Q: The target is a histidine kinase from Duganella, possibly just one domain of it: MQTSYSSKRVLIVDDNAQAADVASELLDLCGYQTAVAYGGQQGLQAAASFAPDVILLDLGMPGMDGFQLAAALRARPDFRDVALVAFSAWGDNFTRQRTRAAGFDQHLTKPASLDEIVDTIAAACHA

The starting minibinder is: MLTVEEIEEIYRRQSREFRRMIRELARRGGERARLGIRLLSLMFAQFSKEVEEALREAEERERRQ

In silico complex, binder last:
Amino acid sequence: MQTSYSSKRVLIVDDNAQAADVASELLDLCGYQTAVAYGGQQGLQAAASFAPDVILLDLGMPGMDGFQLAAALRARPDFRDVALVAFSAWGDNFTRQRTRAAGFDQHLTKPASLDEIVDTIAAACHA
Amino acid sequence: MLTVEEIEEIYRRQSREFRRMIRELARRGGERARLGIRLLSLMFAQFSKEVEEALREAEERERRQ
Repeated sequence: MQTSYSSKRVLIVDDNAQAADVASELLDLCGYQTAVAYGGQQGLQAAASFAPDVILLDLGMPGMDGFQLAAALRARPDFRDVALVAFSAWGDNFTRQRTRAAGFDQHLTKPASLDEIVDTIAAACHA
Repeated sequence: MLTVEEIEEIYRRQSREFRRMIRELARRGGERARLGIRLLSLMFAQFSKEVEEALREAEERERRQ
């Protein structure tokens, strides 16, 4: 029996619909409940309706980017406990400081393996 | 702000990591590995686009100096 089954709810916010859908499919296979949103505004609406435990936010989205979405979420008390994982092209110290300052709990640098994504979700949920 | 050289080094490092991850998944095989490879490919395409933009911006900054 798998003891790693998770009831955690993961929202994936990425304007690249194919990447979001595949990530959702992979995380479903890992036992997560998932939803996808293809932009920052859609992500904010999905956060309200899906009530995620963790949000994987792509930082490079057009329009409302991941930093703006994080700020919007952190400004609302109903999302105070939601874990935010930044998903970024950049893993340098300046970018990591910026994501930390914006209220992200964890930072994933692209490309990231499924194992890294799962481990990061677990770390974000335990914090 | 990152220099052209720093961005190029990041691209080289992450490209090596991408290839390593693909090789490991290919050795495992199976549908989960195939989906993982597909996701890595999509993520790396997006990463590559962001690197191209960052290089263009850094080259313009350095040319103006």

A: All structures and outcomes here are computed, so the verdicts reflect predicted interface scores, not measured affinities.

Q: What does A54Y do in the binder's second helix?

A: It is predicted to be neutral. Alanine already touches the target's W90, and tyrosine keeps that contact without evident benefit from its larger ring. The starting design remains the baseline.

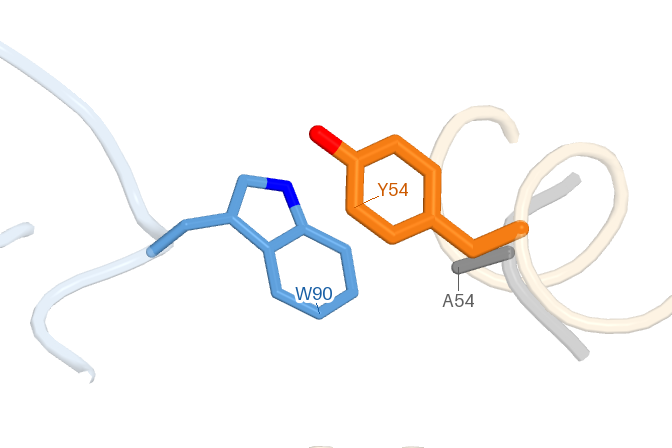
A54Y beside the target's W90, with the old side chain gray, the new one orange and target residues blue. In every panel, a dashed line is a polar contact in that particular model; the description keeps to bonds found in a majority of the models.

Q: What about L40Y, in the same helix?

A: The modelled interaction gets stronger. Leucine only grazes the target's P111 and A112, whereas tyrosine rests against P111 and hydrogen-bonds to the A112 backbone. A ring with a polar tip seems to suit this loop, offering both a flat surface and a bond donor. The binder's Q14 also gains a hydrogen bond to the target's A89 backbone. L40Y joins the baseline.

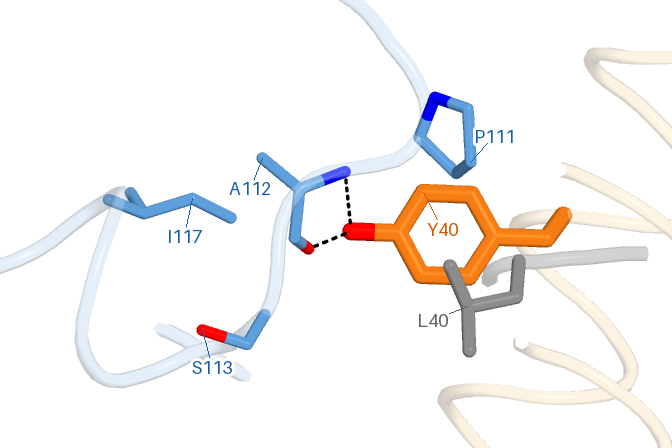
L40Y with the target's P111, A112, S113 and I117.

Q: And A26K, in the first helix?

A: It brings a predicted gain and is carried forward. Neither alanine nor lysine makes steady contact with the target, so the contacts do not explain the result.

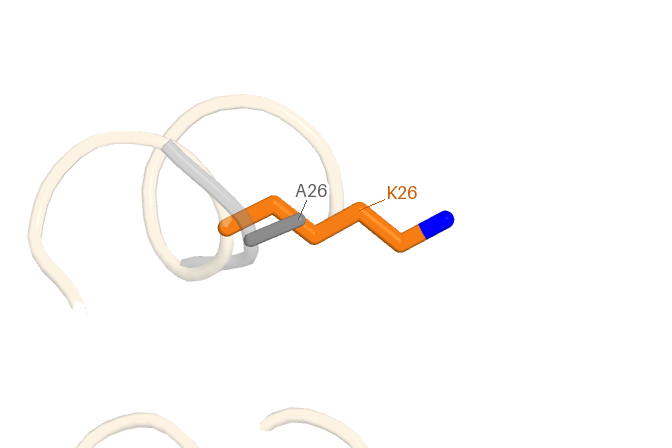
A26K, with no target residue close enough to draw.

Q: How does A54R fare?

A: The score is essentially unchanged, and the baseline stays. Arginine lies against the target's W90, which alanine now only brushes. As with tyrosine, more side chain here seems to add little.

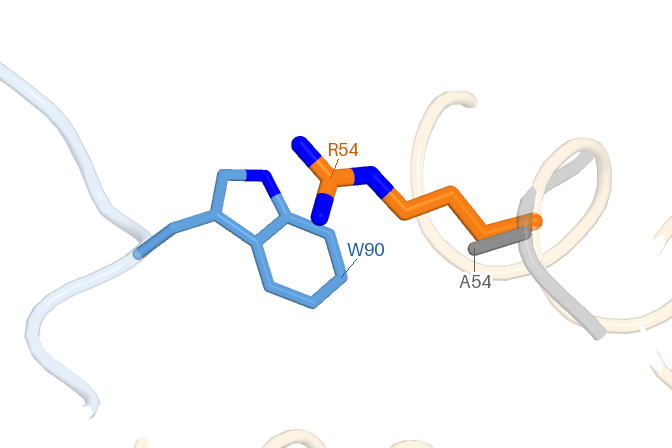
A54R beside the target's W90.

Q: What happens with E31P+I37V+A54R?

A: This variant is predicted to be neutral and is not kept. Proline removes a like-charge pairing with the target's E25, but also gives up contact with its L29. Position 37 stays clear of the target, R54 meets W90 again, and the binder's Q14 loses its bond to A89. Small effects may cancel.

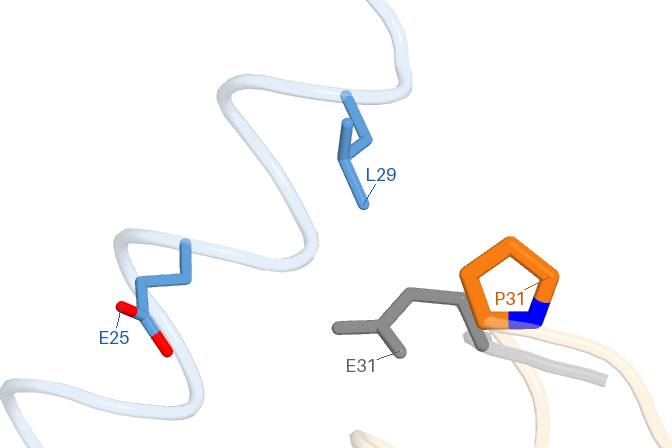
E31P with the target's E25 and L29.

Q: What does I7Q do in the first helix?

A: It causes a large predicted loss. Both side chains only skim the target's W90, but other contacts disappear: binder L2 with W90, I10 with D92, and F18 with A89. The hydrophobic isoleucine may help hold the binder in shape, a role that polar glutamine would fill poorly.

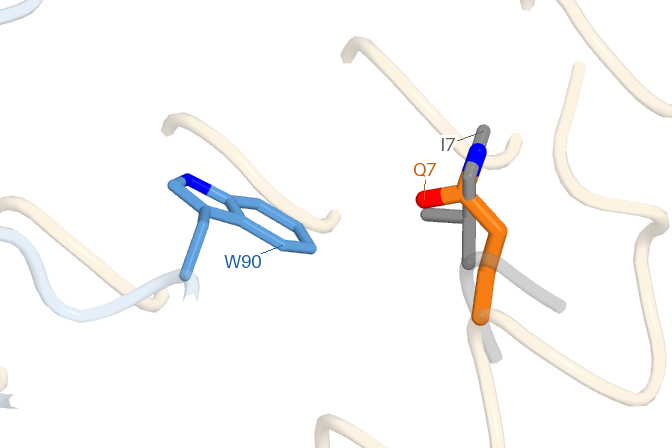
I7Q near the target's W90.

Q: And E50I, in the second helix?

A: The modelled interaction gets much weaker. Glutamate hydrogen-bonds to the target's W90, despite sitting near the similarly charged D58. Isoleucine touches A89 and W90 but cannot make that bond, and the binder's Q14 loses its bond to A89 too. The polar contact appears to be worth more than relief from charge repulsion.

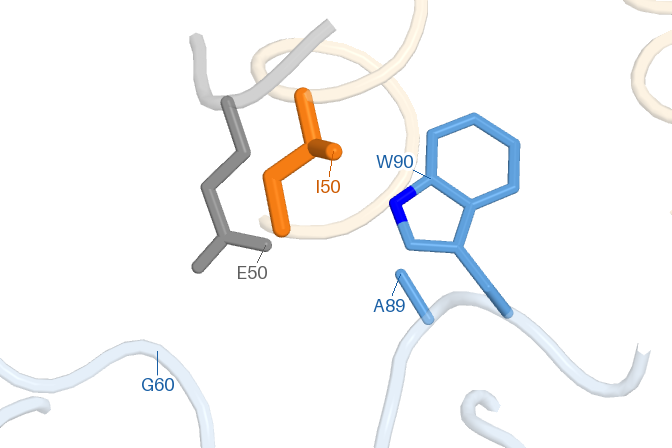
E50I with the target's G60, A89 and W90.

Q: How does Q46A+F47Y+E50Q compare?

A: It is far inferior by the score, and no reliable bound arrangement emerges. In the baseline, Q46 grazes the target's N16, F47 sits against A89 and W90, and E50 bonds to W90. Even modest changes in chemistry may disturb this patch, though no single swap can be blamed.

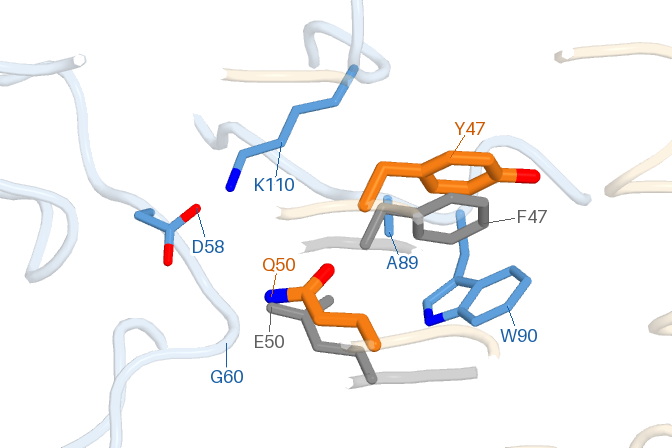
E50Q and F47Y with the target's D58, G60, A89, W90 and K110.

Q: What about M1P, at the binder's N-terminus?

A: The prediction hardly moves, so methionine stays in the baseline. Either residue makes only glancing contact with the target's F94, which suggests that little depends on it.

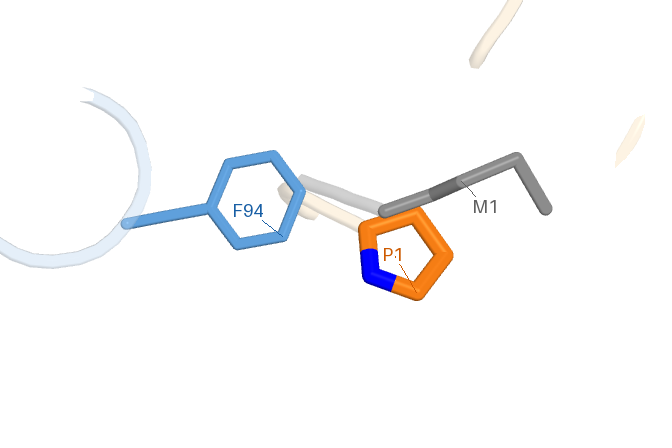
M1P near the target's F94.

Q: What comes of Q14Y+R34Y+L35F?

A: The result is a large predicted loss, with the binder's placement left uncertain. The baseline's Q14 bonds to the target backbone at A89 and K110, L35 nestles against V22, E25 and L26, and R34 has no stable contact. Losing the amide or crowding the leucine site could each hurt, but their effects cannot be separated.

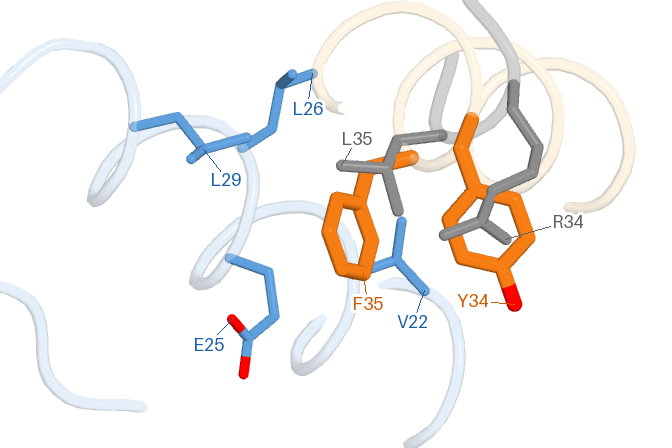
L35F and R34Y with the target's V22, E25, L26 and L29.

Q: And M1P+M43D+A54R?

A: This variant is superior by the score, and all three swaps enter the baseline. M43 touches the target's A19, F87 and K110. Aspartate instead forms a salt bridge with K110, although the target's acidic D14 is close. The binder's L42 backbone also gains a hydrogen bond to N16. P1 still grazes F94, and R54 leans on W90. Those two swaps are each neutral alone, making the salt bridge a plausible explanation, but no variant isolates M43D.

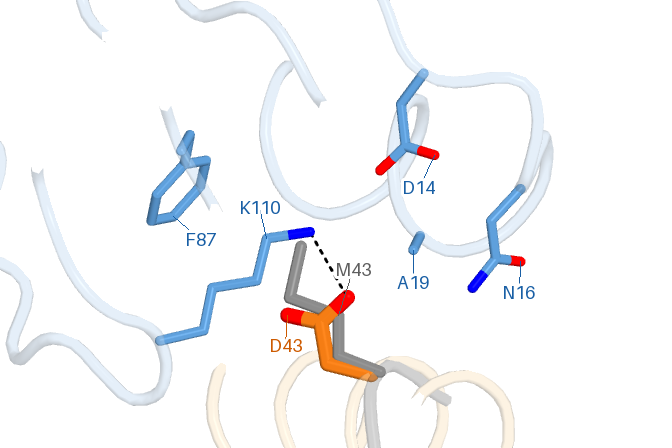
M43D with the target's D14, N16, A19, F87 and K110.

Q: What does R56E do, late in the second helix?

A: The charge reversal is predicted to be neutral and is not adopted. Neither residue engages the target steadily.

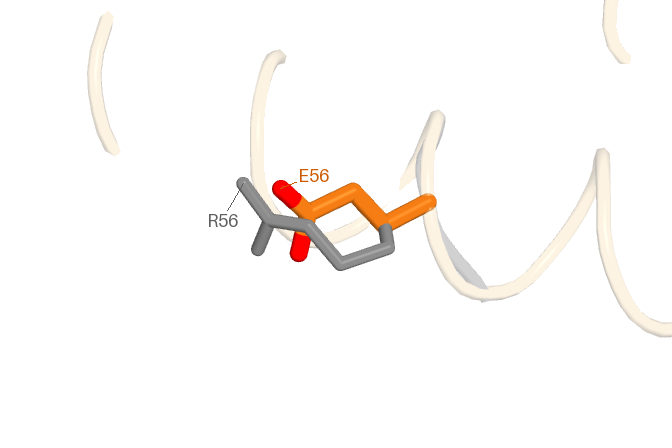
R56E, with no target residue near enough to show.

Q: And the opposite swap, E59R?

A: The modelled interaction holds level, leaving the baseline as it is. This position also lacks a lasting target contact with either charge.

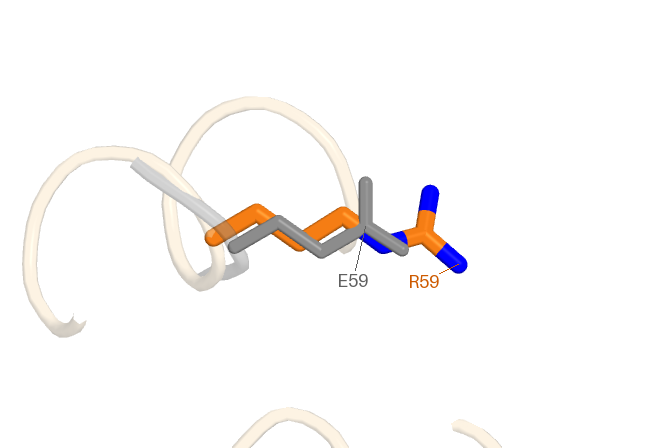
E59R, with no target residue within drawing range.

Q: How does M21A+R34E+D43Q fare?

A: The modelled interaction gets weaker. M21 spans the target's P111, A112 and S113, while the short alanine reaches only P111. Uncharged Q43 still touches K110 but forfeits the salt bridge, and position 34 remains off the interface. Lost packing and lost charge pairing could both contribute.

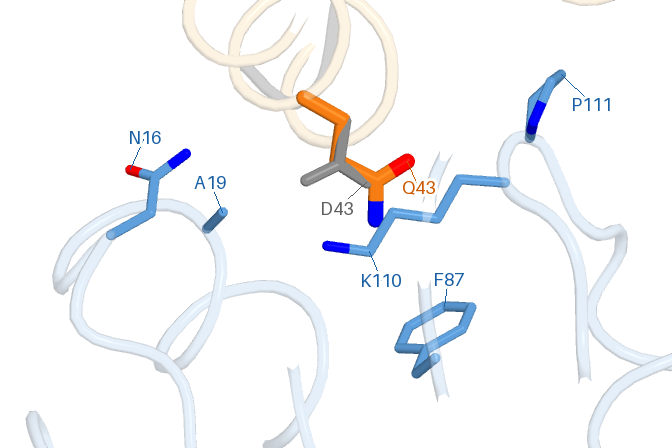
D43Q with the target's N16, A19, F87, K110 and P111.

Q: What about F18H, in the first helix?

A: It is predicted to be strongly deleterious. Phenylalanine fits against the target's A89, K110 and P111, while histidine holds no steady contact. The binder's Q14 also loses its bond to A89, and E17 leaves P111. A smaller, more polar ring seems unable to anchor this region.

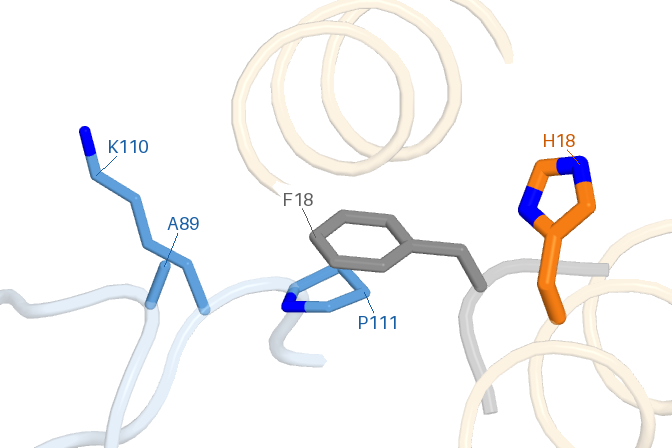
F18H with the target's A89, K110 and P111.

Q: What happens with P1M+E17H+D43Q?

A: The predicted loss is large. Position 1 still brushes the target's F94, and H17 touches P111 as glutamate does. Q43 gives up the K110 salt bridge, and the bond from the binder's L42 backbone to N16 disappears. Both variants containing D43Q are inferior, which fits a useful role for aspartate, though their other swaps may share responsibility.

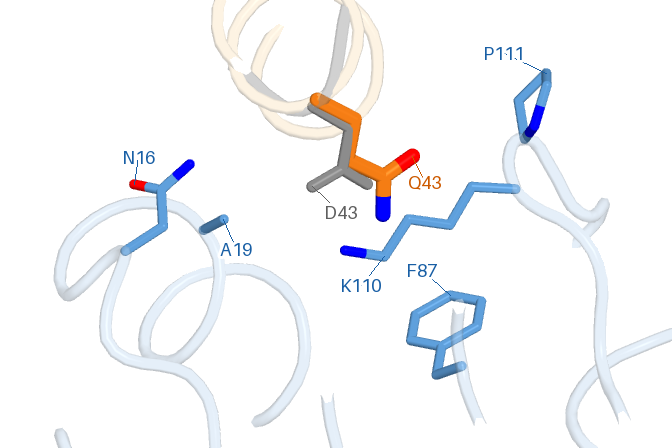
D43Q among the target's N16, A19, F87, K110 and P111.

Q: And F44L, in the second helix?

A: It makes no clear difference to the score, and F44 stays. Neither residue has a steady target contact. The binder's Q14 loses its bond to A89, so that bond alone appears dispensable.

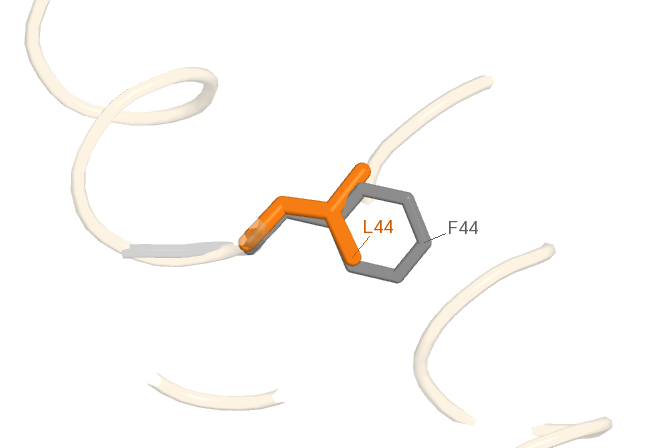
F44L, with no target residue close enough to appear.

Q: What does I10K do in the first helix?

A: It is predicted to be deleterious. Isoleucine touches the target's W90 and D92, whereas lysine keeps only W90 and forms no salt bridge with D92. The binder's Q14 also loses its bonds to both A89 and K110. A compact, branched hydrophobe may seat this helix better than a flexible, charged chain.

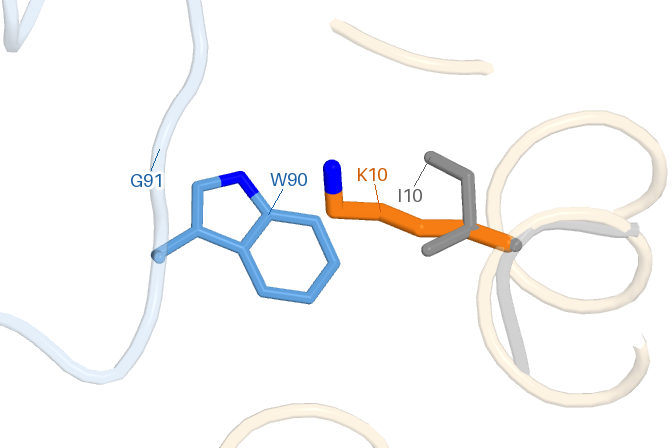
I10K with the target's W90 and G91, the old binder overlaid on the new pose.

Q: Which design is best overall?

A: The baseline carrying M1P+A26K+L40Y+M43D+A54R is far superior to the start by the score, and its interface is confidently predicted: PLTVEEIEEIYRRQSREFRRMIRELKRRGGERARLGIRLYSLDFAQFSKEVEERLREAEERERRQ

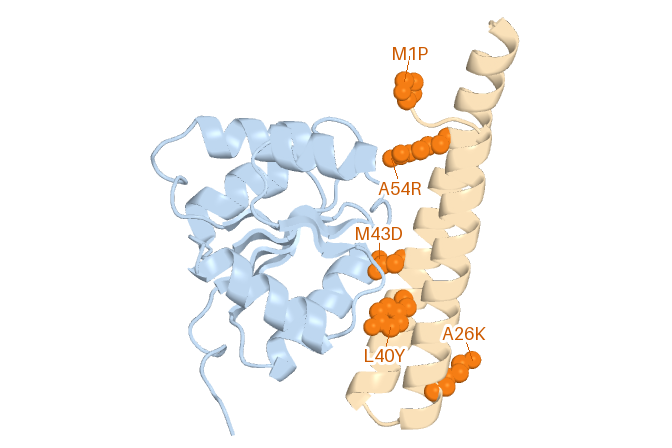
The final complex, with the target pale blue, the binder pale orange and side chains that differ from the start as orange spheres.

Q: What does this target want from a binder?

A: The predictions favor a mostly hydrophobic surface with well-placed polar groups. Around the target's A89 and W90, that means the binder's L2, I10, F47 and V51, with E50 hydrogen-bonding to W90 and I7 probably supporting the arrangement.

Along the target loop from K110 to S113, they favor phenylalanine at binder position 18 and a tyrosine at 40 that bonds to the A112 backbone. With less direct evidence, they also favor Q14 for backbone hydrogen bonds, the long M21 for packing, and D43 opposite K110. The binder's L35, L39 and L42 cover the target helix from Q18 to L26, though none is varied alone. K26 is favored for reasons the contacts leave open.

Binder positions 1, 44, 54, 56 and 59 tolerate the swaps tried. The predictions argue against making I7, I10 or F18 more polar, trading the E50 hydrogen bond for hydrophobic contact, and combinations that remove the Q14 amide or the D43 charge.